# Designing a minibinder against a CYTH domain-containing protein

The target was a CYTH domain-containing protein from Bacillaceae: MDILQFSNEELSIELILDGYHKEKGFSADADLTIRLKTSTLNFYCHSGPYYVRASSLRRFHKELVKLTGTGWLNRKTTASFSDDSGELMLTFSEIDENYAVEIELTQHLHEQRYTATHALSLECVKDCKEQIGTFLQVMK

The starting binder had this sequence: MSERVREIAEFVRDVLRRNNFDFDVLRRLGREEGMRIRVIRRAGNKVLVLVEFKGSDERLVLIVEV

This is the structural model for those sequences.
């Protein structure tokens, strides 16, 4: 089941749900197990598993709403998502009406780090926001 | 490294060593101590673990060499 999927000519990102559970007696939050598939012109990565609290995904969605919003309330210039171990980070940003996503993958046990930044259209960022919103409604 | 962190790392090492890297045993014994211990990755004799504590939002990410 996809949490998020989008692609254009230069970039493909897919966040995939592998598992969901809620642990009694610990965090009140639900736990998700996810995987990442991403590719660019000359690079392909399938990584995971990553562990994520549902509240982290919900916060990311709220930040995306503020990043893409035109309302009279607070606006933000970034929206970020990270797994519990700090091995996956996605950051959407806006600078002077230019949108981008930064992907950061860290392998703590091998002291390896990969980062990449790709331009995105506002429509692509809005689509990501809508997909995550729809996913969160289904998971209620 | 705090004494608490050192004690948790030692607990993880001892359990895995005694039980031939059985992660289900680690999870079960961790819960008896009020900890939710998840092994995120293993590379040889190293494990990356996420530790949560009963009644707390605190999380601990450790690399433990067994």
């Amino acid at each position: 089941m996809d949490i998020l999927q989008f692609s254009n000519e230069e970039l493909s990102i897919e966040l995939i749900l592998d598992g969901y559970h809620k642990e009694k007696g610990f965090s009140a939050d639900a736990d998700l197990t996810i995987r990442l598939k991403t590719s660019t012109l000359n690079f392909y990565c399938h990584s995971g598993p990553y562990y994520v609290r549902a509240s982290s995904l919900r916060r990311f969605h709220k930040e995306l709403v503020k990043l893409t919003g035109t309302g009279w309330l607070n606006r933000k210039t970034t929206a970020s998502f990270s797994d519990d171990s700090g091995e996956l980070m996605l950051t959407f940003s806006e600078i002077d009406e230019n949108y981008a996503v930064e992907i950061e993958l860290t392998q703590h046990l091998h002291e390896q780090r990969y980062t990449a930044t790709h331009a995105l259209s506002l429509e692509c960022v809005k689509d990501c926001k809508e997909q995550i919103g729809t996913f969160l409604q289904v998971m209620k | 490294m705090s004494e608490r962190v050192r004690e948790i790392a030692e607990f993880v090492r001892d359990v895995l060593r005694r039980n031939n890297f059985d992660f289900d045993v680690l999870r079960r014994l961790g819960r008896e101590e009020g900890m939710r211990i998840r092994v995120i990755r293993r590379a040889g004799n190293k494990v990356l673990v996420l530790v949560e504590f009963k009644g707390s939002d605190e999380r601990l990410v450790l690399i433990v060499e067994v």

All structures and binding changes here were computed rather than measured, and reflect how each variant's interface fared in prediction.

1. The R31Y+I40V variant was predicted to bind more strongly than the starting design. On the binder's second helix, Tyr31 traded a salt bridge with target Glu23 for a hydrogen bond and settled against target Phe26. Val40, on the first strand, kept its contact with target Tyr51, which binder Arg38 and Leu50 now reached too. Better packing around these rings may have helped, and both changes were carried forward.

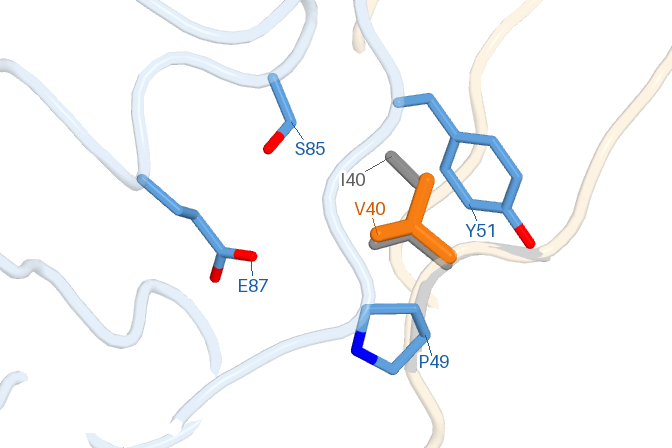
I40V near target Pro49, Tyr51, Ser85 and Glu87, with the old side chain gray, the new one orange and target residues blue. Throughout, dashed lines are the polar contacts of just the one model drawn; the description keeps to bonds found in a majority of the models.

2. With Y31N+K54G+R59W on the binder, predicted affinity fell sharply relative to the running best. Binder Tyr31 and the loop residue Lys54 had rested on target Phe26, while Arg59, also in the loop, had formed a salt bridge with target Asp84. The variant could not be placed reliably, perhaps because these supports went together.

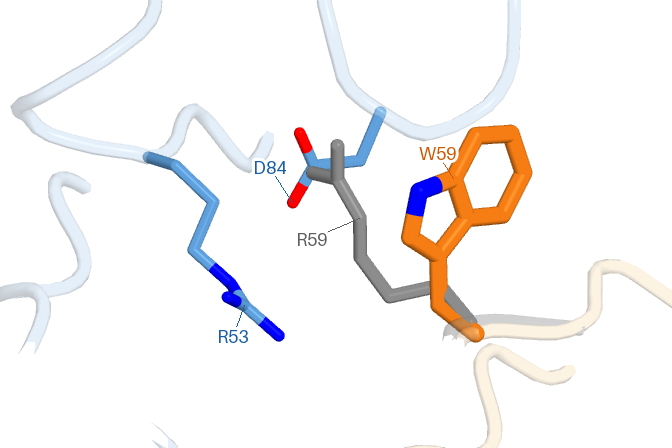
R59W, laid onto the earlier design's pose, beside target Arg53 and Asp84.

3. The I63Q variant was a keeper, predicted to bind the target better. On the binder's third strand, glutamine lay against target Leu109 as isoleucine had. Binder Lys46 gained a hydrogen bond to that leucine's backbone, while binder Arg41 and Leu50 lost some contacts, so the reason for the net gain was unclear.

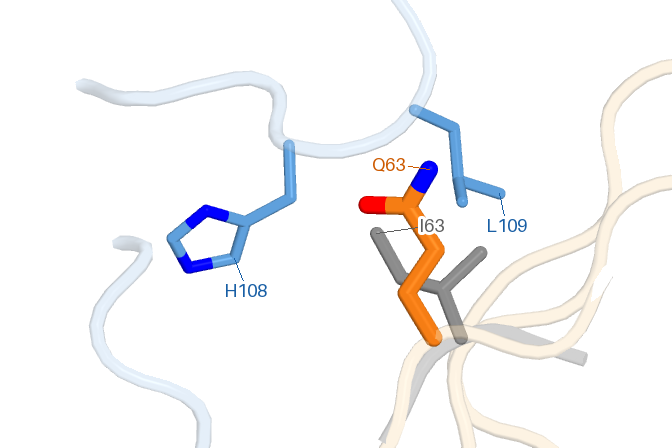
I63Q beside target His108 and Leu109.

4. The predicted effect of R38L was weaker binding. On the binder's first strand, Arg38 had formed a salt bridge with target Asp31, whereas leucine leaned on target Tyr51. Binder Arg59 picked up the bridge, but that was evidently not enough, suggesting that position 38 needed its own positive charge near this acidic patch.

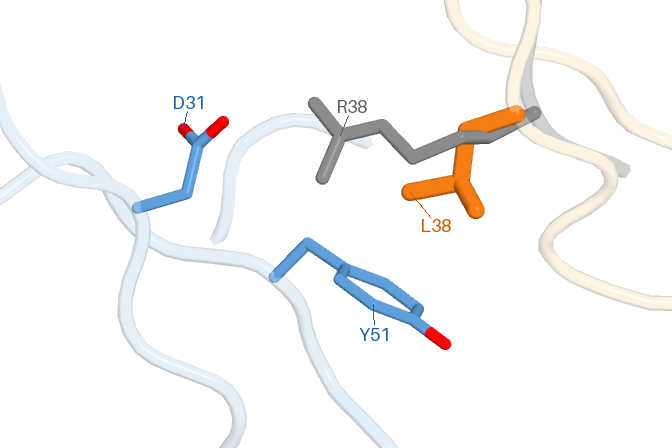
R38L beside target Asp31 and Tyr51.

5. The binder with L29A+R42Q+E52A+K54E was a weaker predicted hit than the running best. Its positions 29 and 42 had little or no target contact before or after. Ala52 gave up a salt bridge with target Arg53 but removed a negative charge near target Asp31. Glu54 still lay on target Phe26, though reversing this loop residue's charge may have suited the acidic surface poorly.

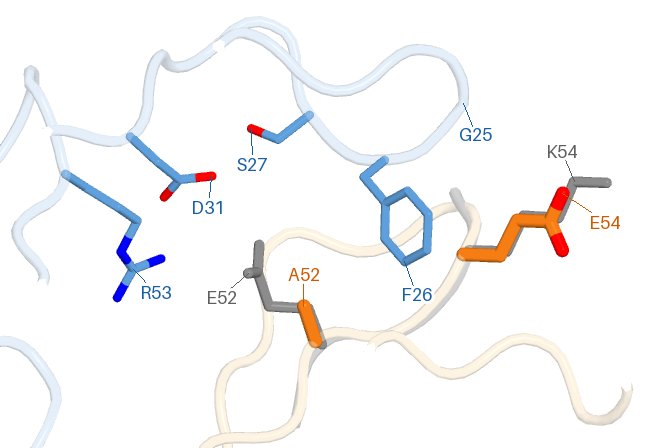
E52A and K54E with target Gly25, Phe26, Ser27, Asp31 and Arg53.

6. The F21M+F23V+Q63I variant was expected to bind much less strongly. No dependable binding arrangement emerged. Binder Phe21 and Phe23, around the start of the second helix, had made no lasting target contact, and Ile63 had sat against target Leu109 in earlier designs. The contacts did not explain the drop, although the phenylalanines may have supported the binder's own fold.

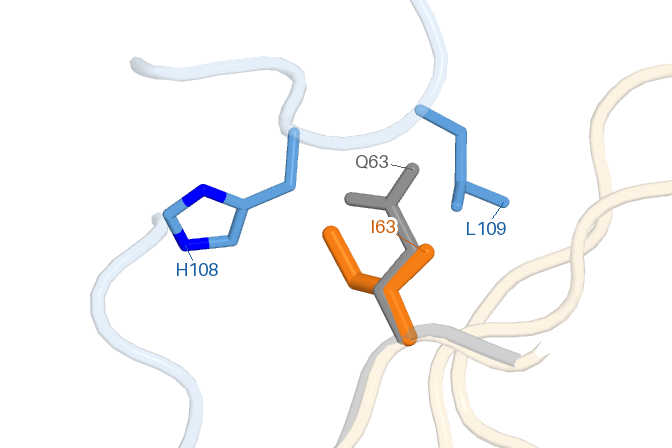
Q63I, laid onto the earlier design's pose, beside target His108 and Leu109.

7. With L29A+E52A+V61P+Q63I on the binder, predicted affinity increased, making this the running best. Ala29 stayed off the interface, while Pro61 and Ile63 maintained the third strand's contacts with target Ser85 and Leu109. On the second strand, Ala52 shed both the attraction to target Arg53 and the repulsion from target Asp31.

The binder's loop gained hydrogen bonds, from Gly55 to the backbone of target Phe26 and from Asp57 to the backbones of target Ala28 and Asp29. These may have outweighed losses such as binder Arg38's salt bridge. L29A and E52A had also appeared in variant 5, so they did not guarantee a gain.

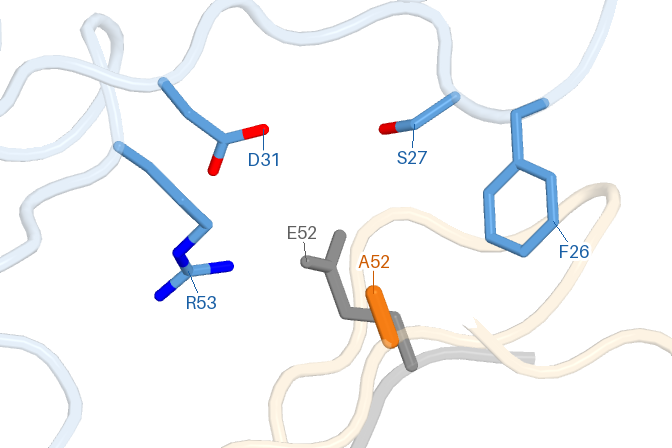
E52A with target Phe26, Ser27, Asp31 and Arg53.

8. The R41A+L48A+A52M variant was dropped, predicted to bind far worse. Binder Arg41 had paired with target Glu87 and hydrogen-bonded to the backbone of target Pro49, binder Leu48 had covered target Glu87 and Leu109, and Ala52 had only grazed the target. The variant's placement was uncertain, plausibly because two alanines emptied the same patch, though the bulkier methionine could also have contributed.

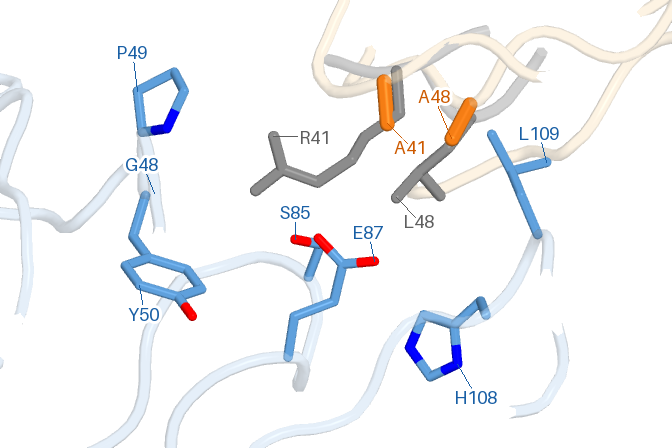
R41A and L48A with target Gly48, Pro49, Glu87, His108 and Leu109.

9. The computed effect of L48Y was much weaker binding. Leucine on the binder's second strand had fitted against target Glu87 and Leu109, and with tyrosine no convincing complex was found. This lone change suggested that the site had little tolerance for a large, rigid ring.

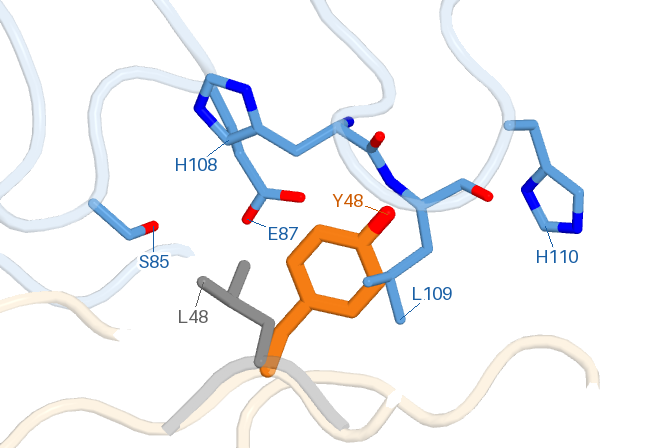
L48Y, laid onto the earlier design's pose, with target Ser85, Glu87, His108, Leu109 and His110.

10. The binder with K46R+L48R+F53W+R59I was a weaker predicted hit than the running best. Its Arg46 and Arg48 added hydrogen bonds to target Leu109 and Ser85 respectively, and Trp53 remained peripheral. Ile59 preserved packing on target Arg53 and Asp84, but lost arginine's hydrogen bond to target Ser27 and salt bridge with target Asp31. The loop bonds gained in variant 7 also vanished, and these losses may have cost more than the new bonds returned.

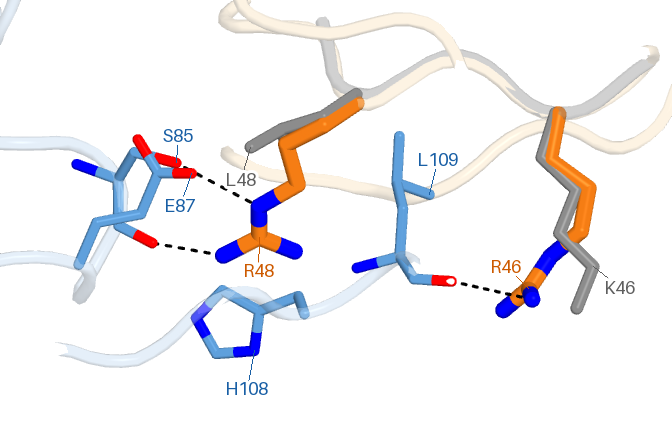
L48R and K46R with target Ser85, Glu87, His108 and Leu109.

11. The Y31F+R41A+R42Y+D57T variant was predicted to bind far less strongly. Binder Phe31 still met target Phe26 but lacked the hydroxyl that had bonded to target Glu23. Ala41 let go of target Pro49 and Glu87, Thr57 lost the hydrogen bonds to target Ser27, Ala28 and Asp29, and position 42 stayed marginal. Polar contacts disappeared in several places, so no single change could be blamed.

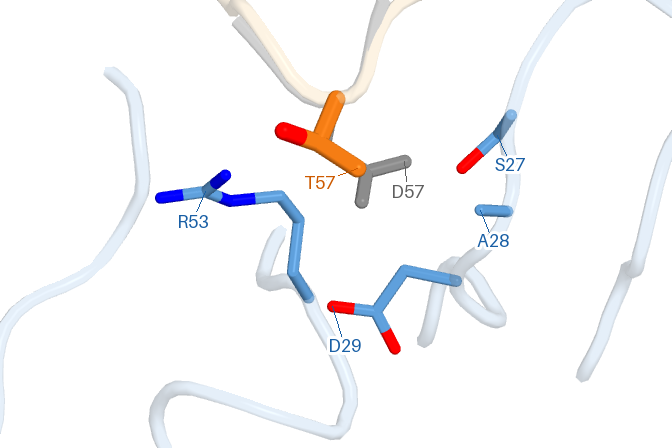
D57T with target Ser27, Ala28, Asp29 and Arg53.

12. With F53P on the binder, computed affinity decreased steeply relative to the running best. Either side chain merely brushed target Phe26, yet binder Asp57 lost its bonds to the backbones of target Ala28 and Asp29. Proline restricts the backbone and lacks an amide hydrogen, so it may have distorted the end of the second strand and the loop beyond.

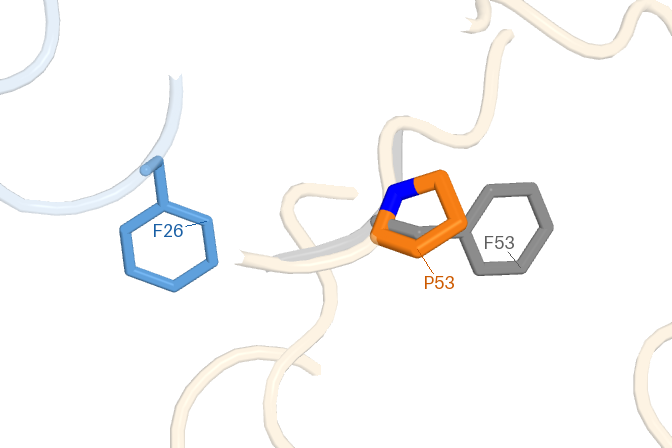
F53P beside target Phe26.

13. The L48A+K54R+D57P variant was one to drop, expected to bind much worse. Binder Ala48 still reached target Leu109 but no longer Glu87, and Arg54 lay on target Phe26 as lysine had. Pro57 retained a backbone bond to target Arg53 but lost those to target Ser27, Ala28 and Asp29. Thinner packing and a less secure loop were both plausible causes.

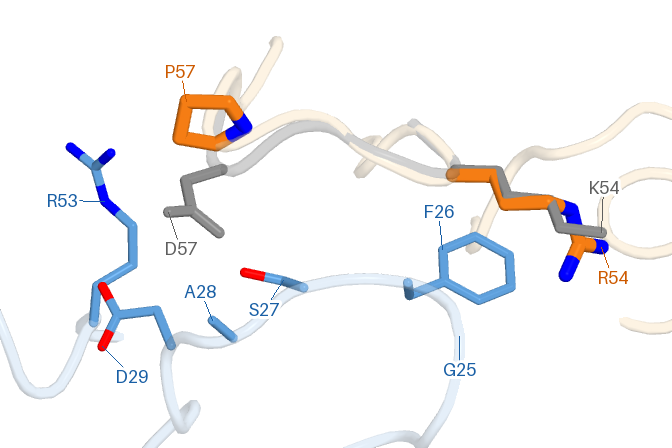
D57P and K54R with target Gly25 through Asp29 and Arg53.

14. The expected effect of P61V+I63E was weaker binding. These binder positions still touched target Ser85 and Leu109, but the loop bonds from variant 7 were lost again. Pro61 may have helped position the loop, and charged glutamate may have been a poorer neighbor for the target's leucine than isoleucine or neutral glutamine.

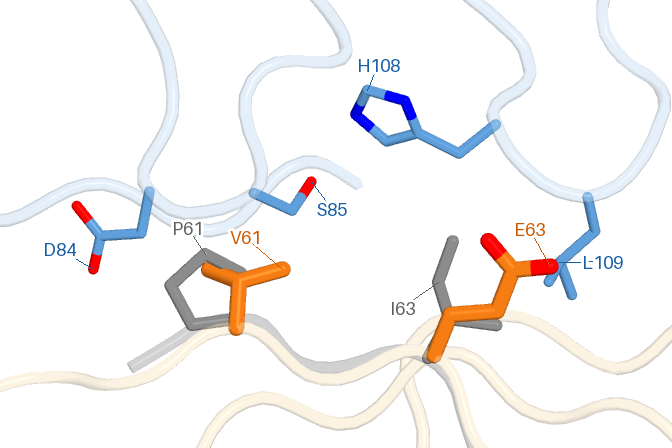
I63E and P61V with target Asp84, Ser85, His108 and Leu109.

15. The binder with V5A+E7R+E33L was a stronger predicted hit and became the running best. None of these helix positions held a steady target contact before or after, so the effect appeared indirect. Binder Arg36 switched its salt bridge from target Asp31 to Asp29, which binder Arg38 also engaged. In the loop, Lys54 gained contact with target Gly25, while hydrogen bonds to target Phe26 and Ala28 were lost. A more positive overall charge may have suited the acidic site.

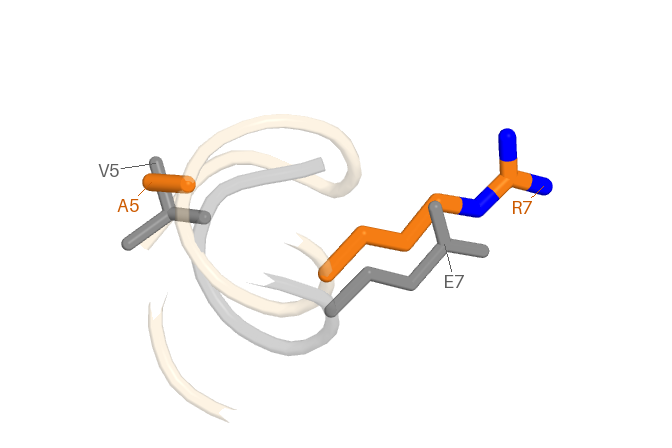
V5A and E7R, with no target residue close enough to be drawn.

16. The R36W+R41K+R59P variant was predicted to bind much less strongly. Binder Trp36 lay against target Glu23 and Phe26 without arginine's salt bridges. Lys41 kept the bridge to target Glu87 and reached target Gln107 and Leu109, but released the backbones of target Gly48 and Pro49. Pro59 kept its packing while losing polar links to target Ser27, Asp29 and Asp84. Together, these losses suggested that arginine's combination of charge and hydrogen bonding was hard to replace here.

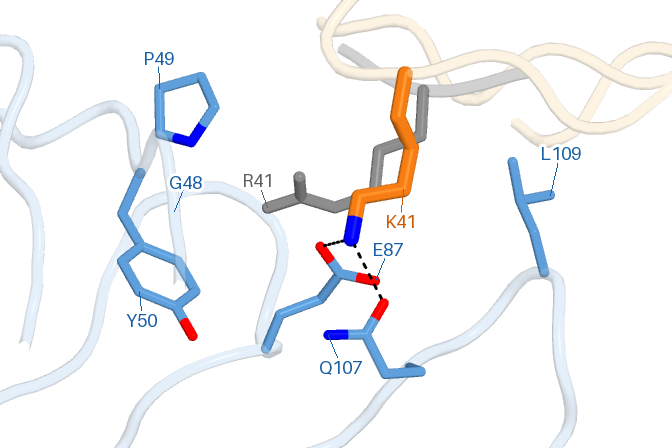
R41K with target Gly48, Pro49, Tyr50, Glu87, Gln107 and Leu109.

The best design overall was variant 15, predicted to bind far better than the start and modelled with a confident interface. It carried V5A+E7R+L29A+R31Y+E33L+I40V+E52A+V61P, with position 63 back at isoleucine.

Its sequence was: MSERARRIAEFVRDVLRRNNFDFDVLRRAGYELGMRIRVVRRAGNKVLVLVAFKGSDERLPLIVEV

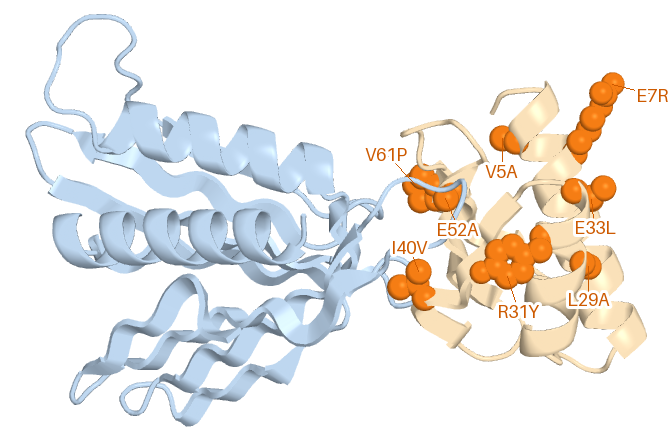
The final complex, with the target pale blue, the binder pale orange and side chains that differ from the start as orange spheres.

The predictions favored a binder that met this target's acidic residues with arginines: Arg36 at target Glu23 and Asp29, Arg38 at target Asp29, Arg41 at target Glu87 and nearby backbone, and Arg59 at target Asp29 and Asp84. Of these, only Arg38 was tested alone. They also favored a hydrogen-bonding loop, with binder Gly55 against target Gly25 and binder Asp57 engaging target Ser27, Arg53 and Ser55.

For packing, the favored binder placed aromatic Tyr31 and the long Lys54 side chain on target Phe26, and modest nonpolar residues along its strands: Val40 and Leu50 on target Tyr51, Pro61 on target Ser85, and Ala43, Leu48 and Ile63 on target Leu109. Glutamine also served at position 63.

The clearest things to avoid in the binder were leucine at 38, tyrosine at 48 and proline at 53, each predicted to weaken binding by itself. Combined changes argued less directly against shrinking Leu48, replacing Asp57 or the other interface arginines, adding negative charge at 54 or 63, and removing Phe21 and Phe23.